# Nanobody design against Peptidase S24

The target was Peptidase S24 from a Holosporales bacterium.

Target sequence: MSDQNTPLFQSILSSSFVTKTGADSHQALDLNKLLMPHPITTFFVRVQSDAMICDNINKEDILIVDKSLTPKHNDIIIAILDGEQLVRRLIKEKDHIFLSSNGGKDLRPIEEDSDFSVWGVVTYIIHKVSS

Starting nanobody, numbered sequentially like the target: QVQLVETGGGLVQTGGSLRLSCKASGRIDDDWHLGWFRQAPGKERDFVAKISGSDSTTTYADSVKGRFTISRDNASNMVYLLMNNLKPEDTAVYYCAALTIYRGRFSDPNNIPYWGQGTQVTVSS

A model of the two together, with the target as the first chain:
């Protein structure tokens, strides 16, 4: 992000490392702009499975998903495979697709005539650390 | 913005050969399957053949396997269907089709977002 809002980057750094007594605040971080550059195509998904724990995606995490993005190799995606919605890492070798889970230990090839679609690309993982 | 234009249809005798061509233009790359469907009068569009963009892997309907060959010329962005040993049942309008690798089965015509205009193939006795 280079643009127009250079103070935004400085604000982030100040907020991350400065005590609350700092008086020289920069422009506040706008999470909606950061997390949802394409708001009409952005969705939030709650993770229901531990299949991706080795990729730092825990059950109950909230995924921010953008349906407008074209997936690429190593993206985390929401896939629809034979009617089932899955969170997986996309492994693409040329035009061959594999769905990876369990840190790569489970690598499922997508056959030529599979009922496979990419529903959306995961852009952020929101993990609540404090209960 | 994908455009597909077929040529090469025509009338041919049983046992003959014909080669269809499809020029693909627009935003087509290695992540796109290209292929052919056909529609006989009164029937649905049926899958004929598919070719992958990156490694040129091919898939054929059982009814044409061994007789038809799909190929792709990367330099000209052309896709070809060589049809040998043609039979009267091959008579149909043939359509070029394009689908990304991310949007379902190529063999299901309901998944295909981009079609050519079609070219008639007629096989006579």
């Amino acid at each position: 992000m280079s643009d127009q809002n250079t103070p935004l980057f400085q604000s982030i750094l100040s907020s991350s490392f400065v005590t609350k007594t700092g008086a020289d605040s920069h422009q506040a971080l706008d999470l909606n702009k950061l997390l949802m550059p394409h708001p009409i195509t952005t969705f939030f998904v709650r993770v229901q499975s531990d299949a991706m724990i080795c990729d730092n995606i825990n059950k109950e995490d909230i995924l921010i998903v953008d349906k407008s993005l074209t997936p690429k190799h190593n993206d985390i995606i929401i896939a629809i495979l034979d009617g089932e919605q899955l969170v997986r890492r996309l492994i693409k070798e040329k035009d061959h697709i594999f769905l990876s889970s369990n840190g790569g230990k489970d690598l499922r090839p997508i056959e030529e005539d599979s009922d496979f679609s990419v529903w959306g690309v995961v852009t952020y993982i929101i993990h609540k650390v404090s209960s | 913005q994908v455009q597909l234009v077929e040529t090469g249809g025509g009338l041919v005798q049983t046992g003959g050969s014909l080669r269809l061509s499809c020029k693909a233009s627009g935003r087509i790359d290695d992540d796109w399957h290209l292929g052919w469907f056909r529609q006989a009068p009164g029937k649905e569009r049926d899958f004929v053949a598919k070719i992958s963009g990156s490694d040129s892997t091919t898939t054929y309907a059982d009814s044409v396997k061994g007789r038809f060959t799909i190929s792709r010329d990367n330099a000209s962005n052309m896709v070809y269907l060589l049809m040998n040993n043609l039979k009267p049942e091959d008579t149909a309008v043939y359509y070029c089709a394009a689908l990304t690798i991310y949007r379902g089965r190529f063999s299901d015509p309901n998944n295909i977002p981009y079609w050519g205009q079609g070219t008639q193939v007629t096989v006579s006795s």

All structures and binding outcomes here are computer predictions, not measurements.

## CDR2 and the target's K94–D95 loop

The first mutant carried S54->T in the binder's CDR2, where serine lay against the target's K94 and D95 and hydrogen-bonded to D95. The change was predicted to be neutral for binding, so the starting design remained the current lead. Threonine only grazed those residues, and neighbouring hydrogen bonds disappeared too. New packing of binder D55 against target D95 may have partly compensated.

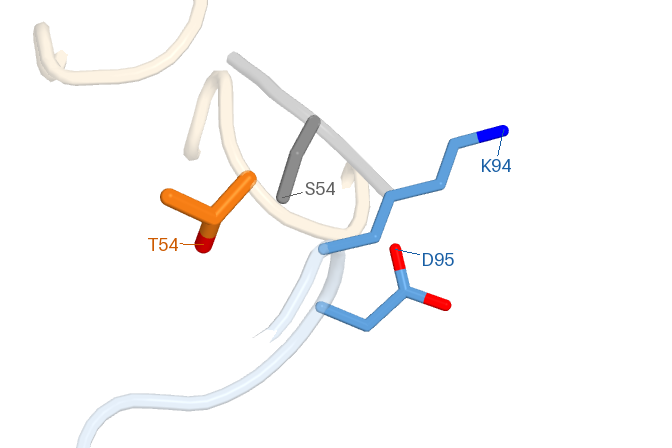
S54->T near target K94 and D95, with the old binder laid onto the new pose, the old side chain gray, the new one orange and target residues blue. Here and below, any dashes link polar atoms that lie close in one sampled model; the discussion ignores those that don't recur across predictions.

## CDR3 beside the target's F116 strand

G104->K added a side chain where glycine had only a backbone hydrogen bond with target F116. The replacement was expected to raise affinity, and this mutant became the current lead. Lysine kept that bond, rested against the target's I97, I110, E112 and F116, and formed a salt bridge with E112. It probably suited the site because its hydrocarbon stem could cover nonpolar surface while its charged tip reached the acid.

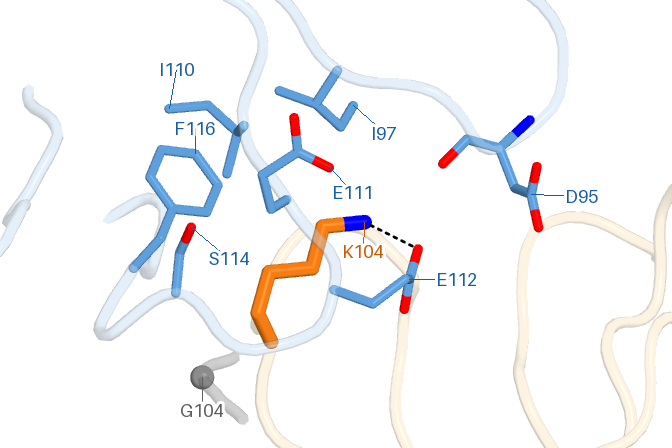
G104->K with target residues including I97, I110, E112 and F116.

## The target's hydrophobic patch and its surroundings

The next mutant combined D30->E, T57->L and Y102->F. Binder D30 and T57 had no stable contacts. Y102 sat against the target's P71, L90, K92, I97 and V118, hydrogen-bonding to the backbones of P71 and V118. Predicted engagement of the target intensified greatly, and all three replacements were carried forward. Phenylalanine kept the packing and the V118 bond but lost the bond to P71, while binder E30 and L57 merely brushed target D95 and H96, respectively. A ring without a hydroxyl may suit this largely nonpolar patch, but no replacement could be credited alone.

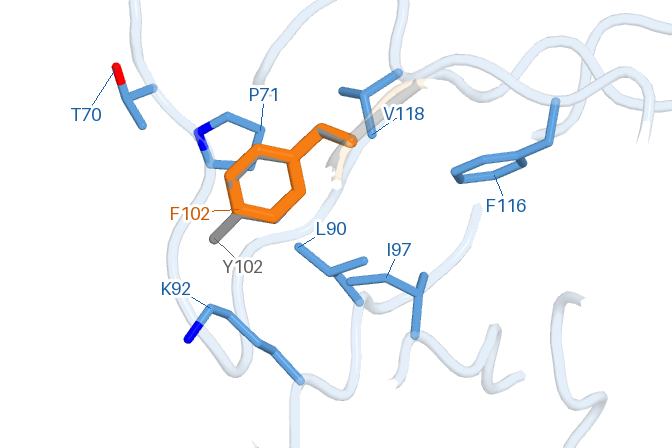
Y102->F with target residues including P71, L90, K92, I97 and V118.

## CDR2 at target K94

D55->V removed an aspartate that formed a salt bridge with target K94 and a backbone hydrogen bond to D95, despite lying near D95's like charge. Computationally, this binder bound far less favorably than the current lead. No reliable pose emerged. Losing the attraction to K94 may have outweighed any relief from repulsion.

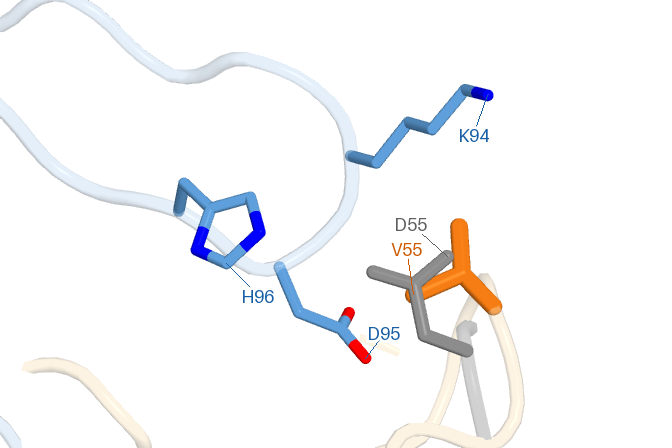
D55->V with target K94, D95 and H96.

## CDR3 along the target's acidic loop

D31->E, R103->L and R105->Y were tried together. Binder D31 had paired with target K92, and R103 had leaned on S117. R105 had lain along the target's D113 and D115, hydrogen-bonding to the backbones of E112 and D113. Against the current lead, the mutant ranked far lower for predicted binding. Its placement was uncertain, though removing both arginines near an acidic loop was a plausible cause.

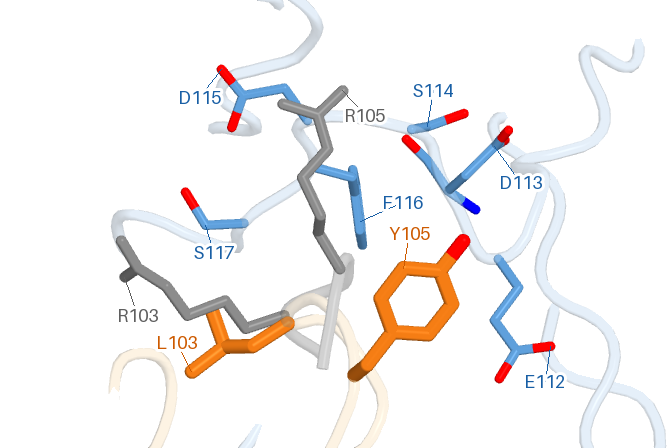
R103->L and R105->Y with the target stretch from E112 to S117.

K104->H replaced the lysine that packed beside target F116 and paired with E112. It was predicted to reduce affinity sharply. Histidine retained only the backbone bond with F116, and binder R105 lost its bond to target D113. A shorter, mostly uncharged side chain probably could not reproduce lysine's reach or charge.

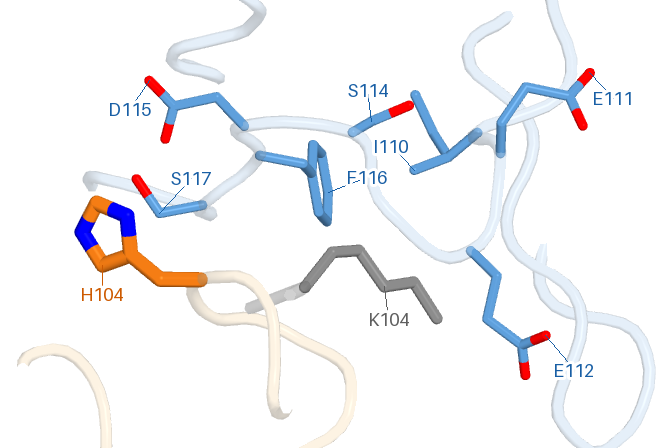
K104->H with target residues including I110, E112 and F116.

K104->Y put a larger ring in place of the same lysine. In the model, the change hurt binding badly. Tyrosine kept the backbone bond, lay against the target's D115, F116 and S117, and hydrogen-bonded to D115. However, the E112 salt bridge was gone, as were binder R105's bonds to the loop. As with histidine, a ring seemed a poor substitute for a flexible, positive side chain.

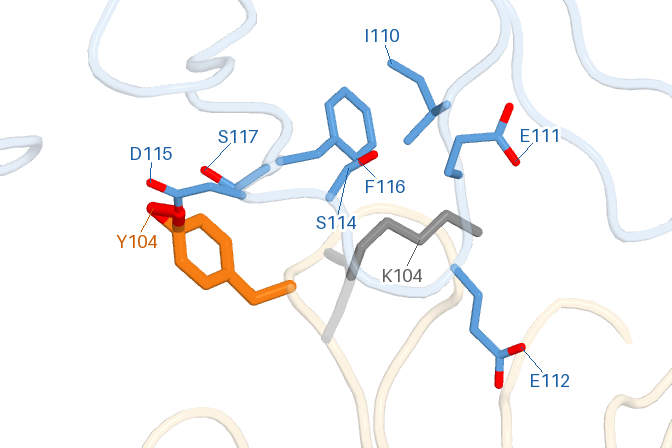
K104->Y with target residues including E112, D115, F116 and S117.

Another mutant joined I101->T, F102->R and K104->Y. Binder I101 had touched target K92, F102 had covered the hydrophobic patch, and K104 had paired with E112. The combination was expected to lower affinity greatly, and it yielded no dependable pose. K104->Y had already been costly alone, so the effect of the other replacements was unclear, although arginine would seem ill suited to a nonpolar patch.

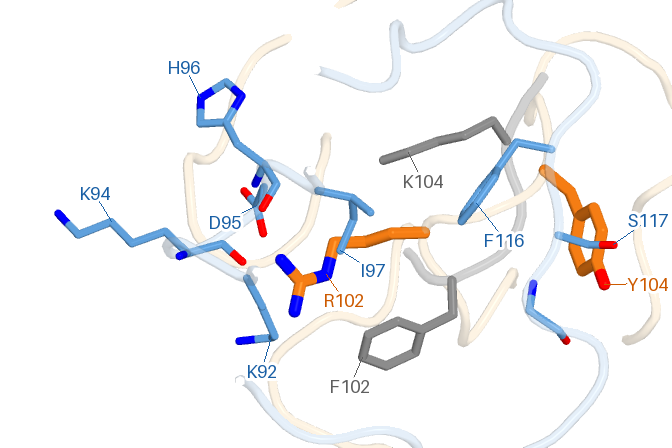
F102->R and K104->Y laid onto the earlier design's pose, with target residues including K92, I97, F116 and V118.

R105->Y was then tried alone, replacing the arginine that lay along target D113 and D115. Modelled engagement waned steeply. Tyrosine only skimmed the target's D113, S114 and F116, and a new bond from binder K104 to target D95's backbone did not make up the loss. The acidic loop probably favored arginine's charge and hydrogen bonding.

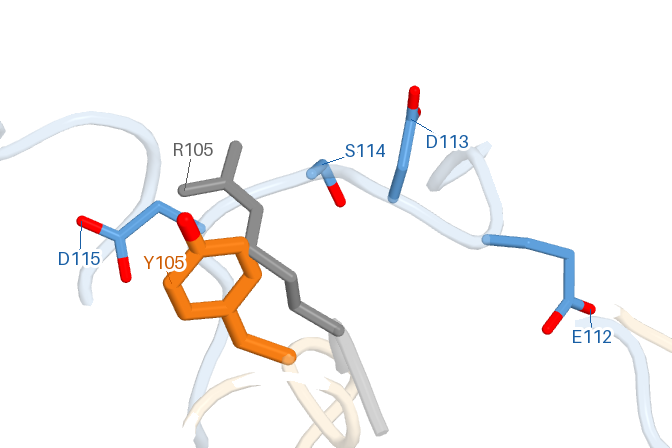
R105->Y with target E112, D113, S114 and D115.

R105->G removed that side chain, which had also bonded to target D113's backbone. Computationally, the binder bound unfavorably compared with the current lead, though the drop was smaller than with tyrosine. Glycine lost the packing and the D113 bond but kept the backbone bond with target E112. Retaining that bond may explain the milder penalty.

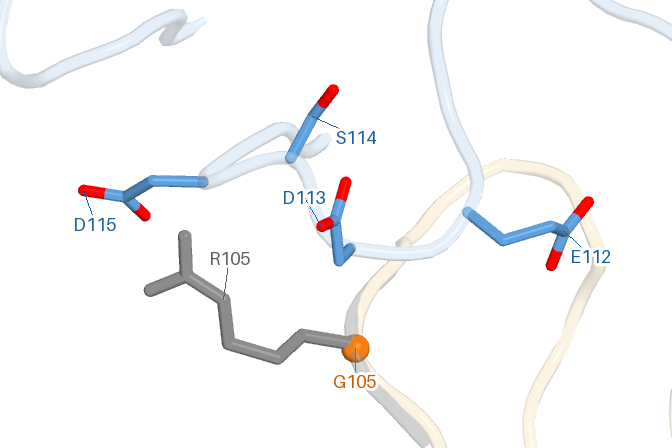
R105->G with target E112, D113, S114 and D115.

## Around target K92, D95 and I97

H33->A, S56->D and I101->M came together. Binder H33 had hydrogen-bonded to target E112, S56 had grazed D95, and I101 had touched K92. The mutant ranked higher for predicted binding and became the current lead. Alanine made no lasting contact and aspartate still only grazed D95, whereas methionine spread across the target's K92, D95 and I97. Its longer, flexible chain may have filled the space better, but its contribution was not isolated.

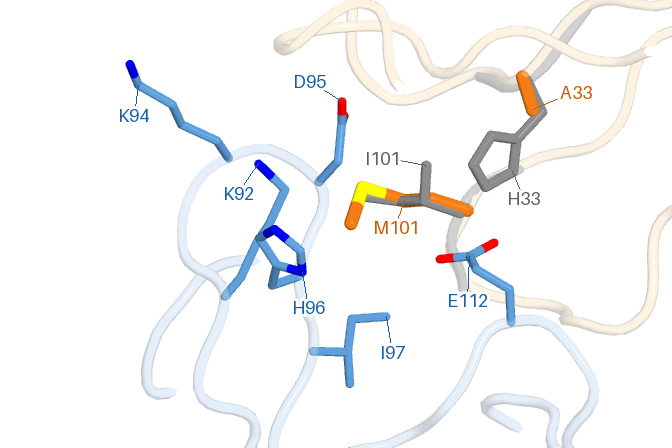
I101->M and H33->A with target residues including K92, D95, I97 and E112.

## CDR1 and CDR3 away from the target

D29->N, W32->Y and L99->Q altered binder residues with no stable target contacts. Together they were predicted to preserve affinity, and the current lead was kept. The new residues also stayed clear of the target, which probably explained the tolerance. Binder F106 gained a backbone hydrogen bond to target E112 without evident benefit.

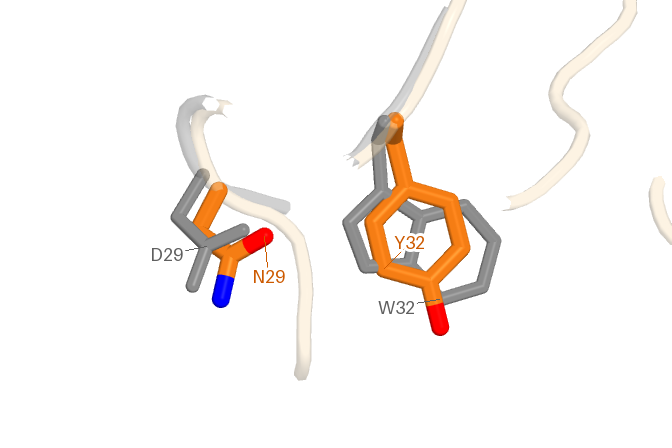
D29->N and W32->Y, with no target residue close enough to be drawn.

## Both sides of the contact surface

The next mutant carried S52->Y, M101->D and R105->S. Binder S52 had hydrogen-bonded to target D95, M101 had covered K92, D95 and I97, and R105 had held the acidic loop. The changes were predicted to hurt binding severely, and no trustworthy pose resulted. Crowding at position 52, an acid near target D95 and the loss of arginine could each have contributed.

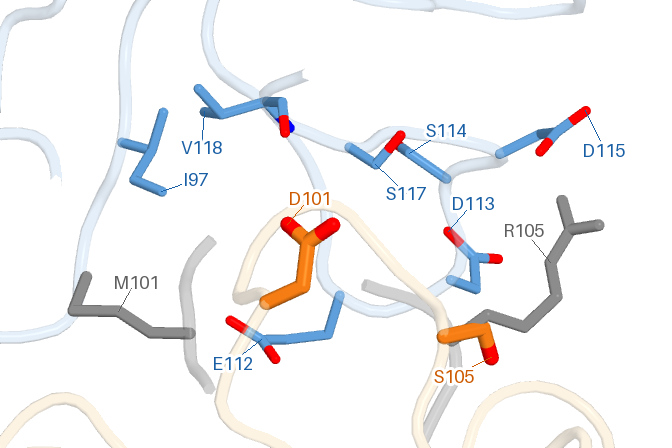
M101->D and R105->S laid onto the earlier design's pose, with target residues including I97, D113 and D115.

## Loop positions outside the contact surface

P113->D replaced a proline late in the binder's CDR3 that had no stable target contact. It was expected to lower affinity drastically, and the binder could not be placed reliably. The contacts did not explain this, though proline may have helped hold the loop's shape.

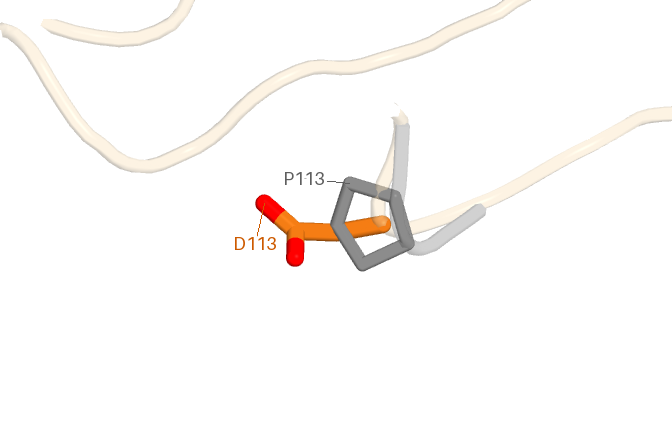
Binder P113->D laid onto the earlier design's pose, with no target residue close enough to be drawn.

W32->Y was tried alone, at a CDR1 position without lasting target contact. Predicted engagement persisted about unchanged, and the current lead stayed. Tyrosine made no stable contact either, so either ring appeared acceptable.

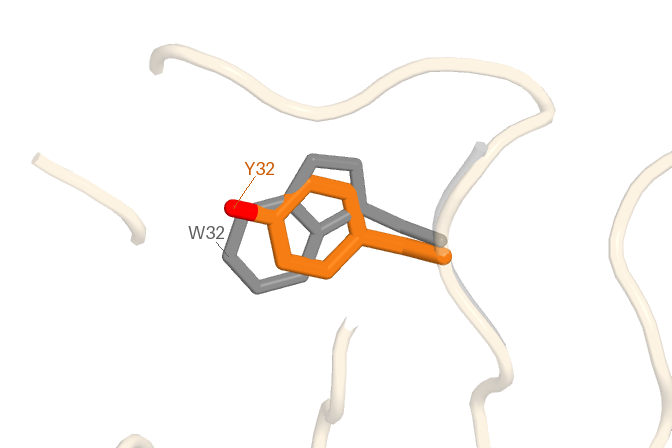
W32->Y, with no target residue close enough to be drawn.

## CDR2 and the core of CDR3

D55->G, F102->Y and K104->Y replaced the binder residues at target K94, the hydrophobic patch and E112, respectively. Computationally, this mutant bound far less favorably than the current lead. Glycine lost contact, although binder D56 took over the salt bridge to K94. Y102 regained the bond to target P71. Y104 lay against the target's I110, E111, E112 and F116 without lysine's salt bridge or backbone bond, and R105 lost its bonds to the loop. K104->Y, costly alone earlier, may account for much of the decline.

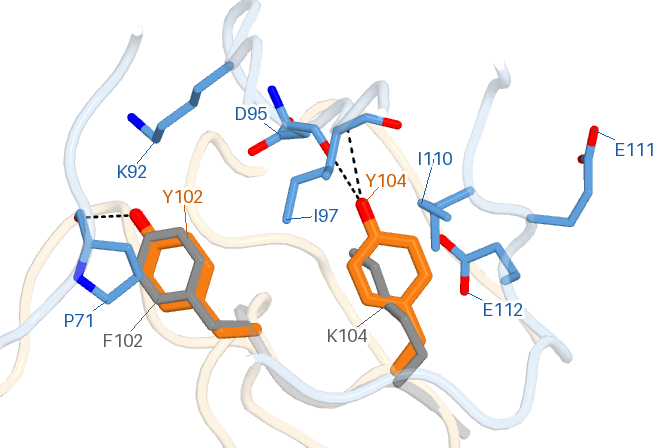
F102->Y and K104->Y with target residues including P71, I97, I110 and E112.

S54->N, M101->Y and R103->F changed binder residues that had, respectively, bonded to target D95, covered K92, D95 and I97, and touched S117. Against the current lead, the mutant ranked far lower for predicted binding. No convincing pose emerged. The new rings may have crowded CDR3, but the individual effects could not be separated.

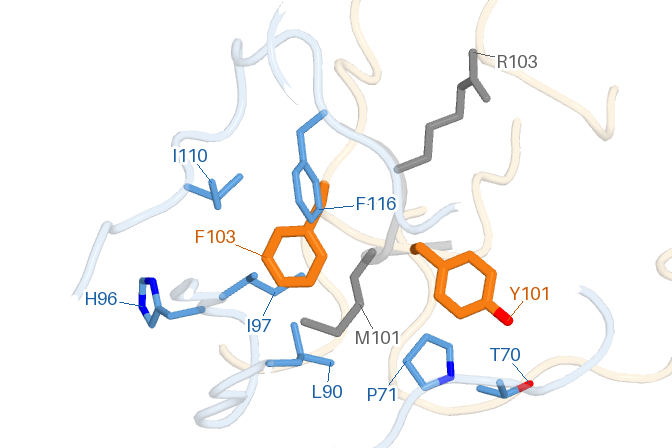
M101->Y and R103->F laid onto the earlier design's pose, with target residues including L90, I97 and F116.

## The resulting design

The best design carried D30->E, H33->A, S56->D, T57->L, I101->M, Y102->F and G104->K. It was predicted to bind far better than the starting nanobody, with a confidently modelled interface.

Final sequence: QVQLVETGGGLVQTGGSLRLSCKASGRIDEDWALGWFRQAPGKERDFVAKISGSDDLTTYADSVKGRFTISRDNASNMVYLLMNNLKPEDTAVYYCAALTMFRKRFSDPNNIPYWGQGTQVTVSS

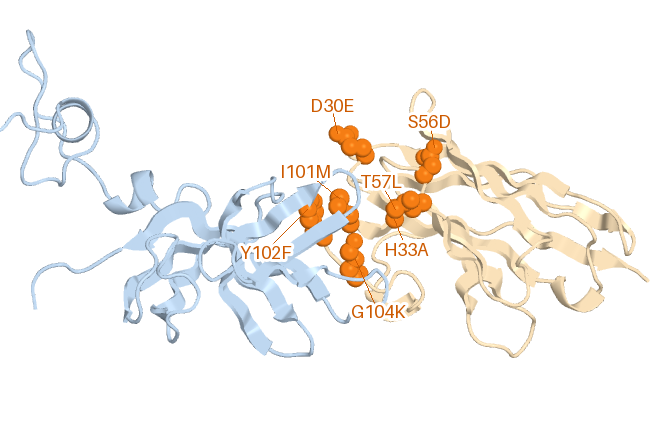
The whole final complex, with the target pale blue, the binder pale orange and side chains that differ from the start as orange spheres.

## What the target favors

The predictions favored a CDR3 that made backbone hydrogen bonds with the target's V118, F116 and E112. Binder position 104 needed a long, positive side chain to pair with target E112, and position 105 did best with arginine along D113 and D115. Phenylalanine at 102 covered the patch around P71, L90, I97 and V118, with flexible methionine beside it at 101, although both arrived alongside other replacements.

Around this core, the favored design had binder D31 and D55 facing target K92 and K94, binder K50 facing E112, and small polar residues at 52 and 54 bonding to D95. The predictions argued against rings at 104, tyrosine or glycine at 105, valine at 55, and aspartate in place of the binder's P113. Positions 29, 32 and 99 tolerated the replacements tried.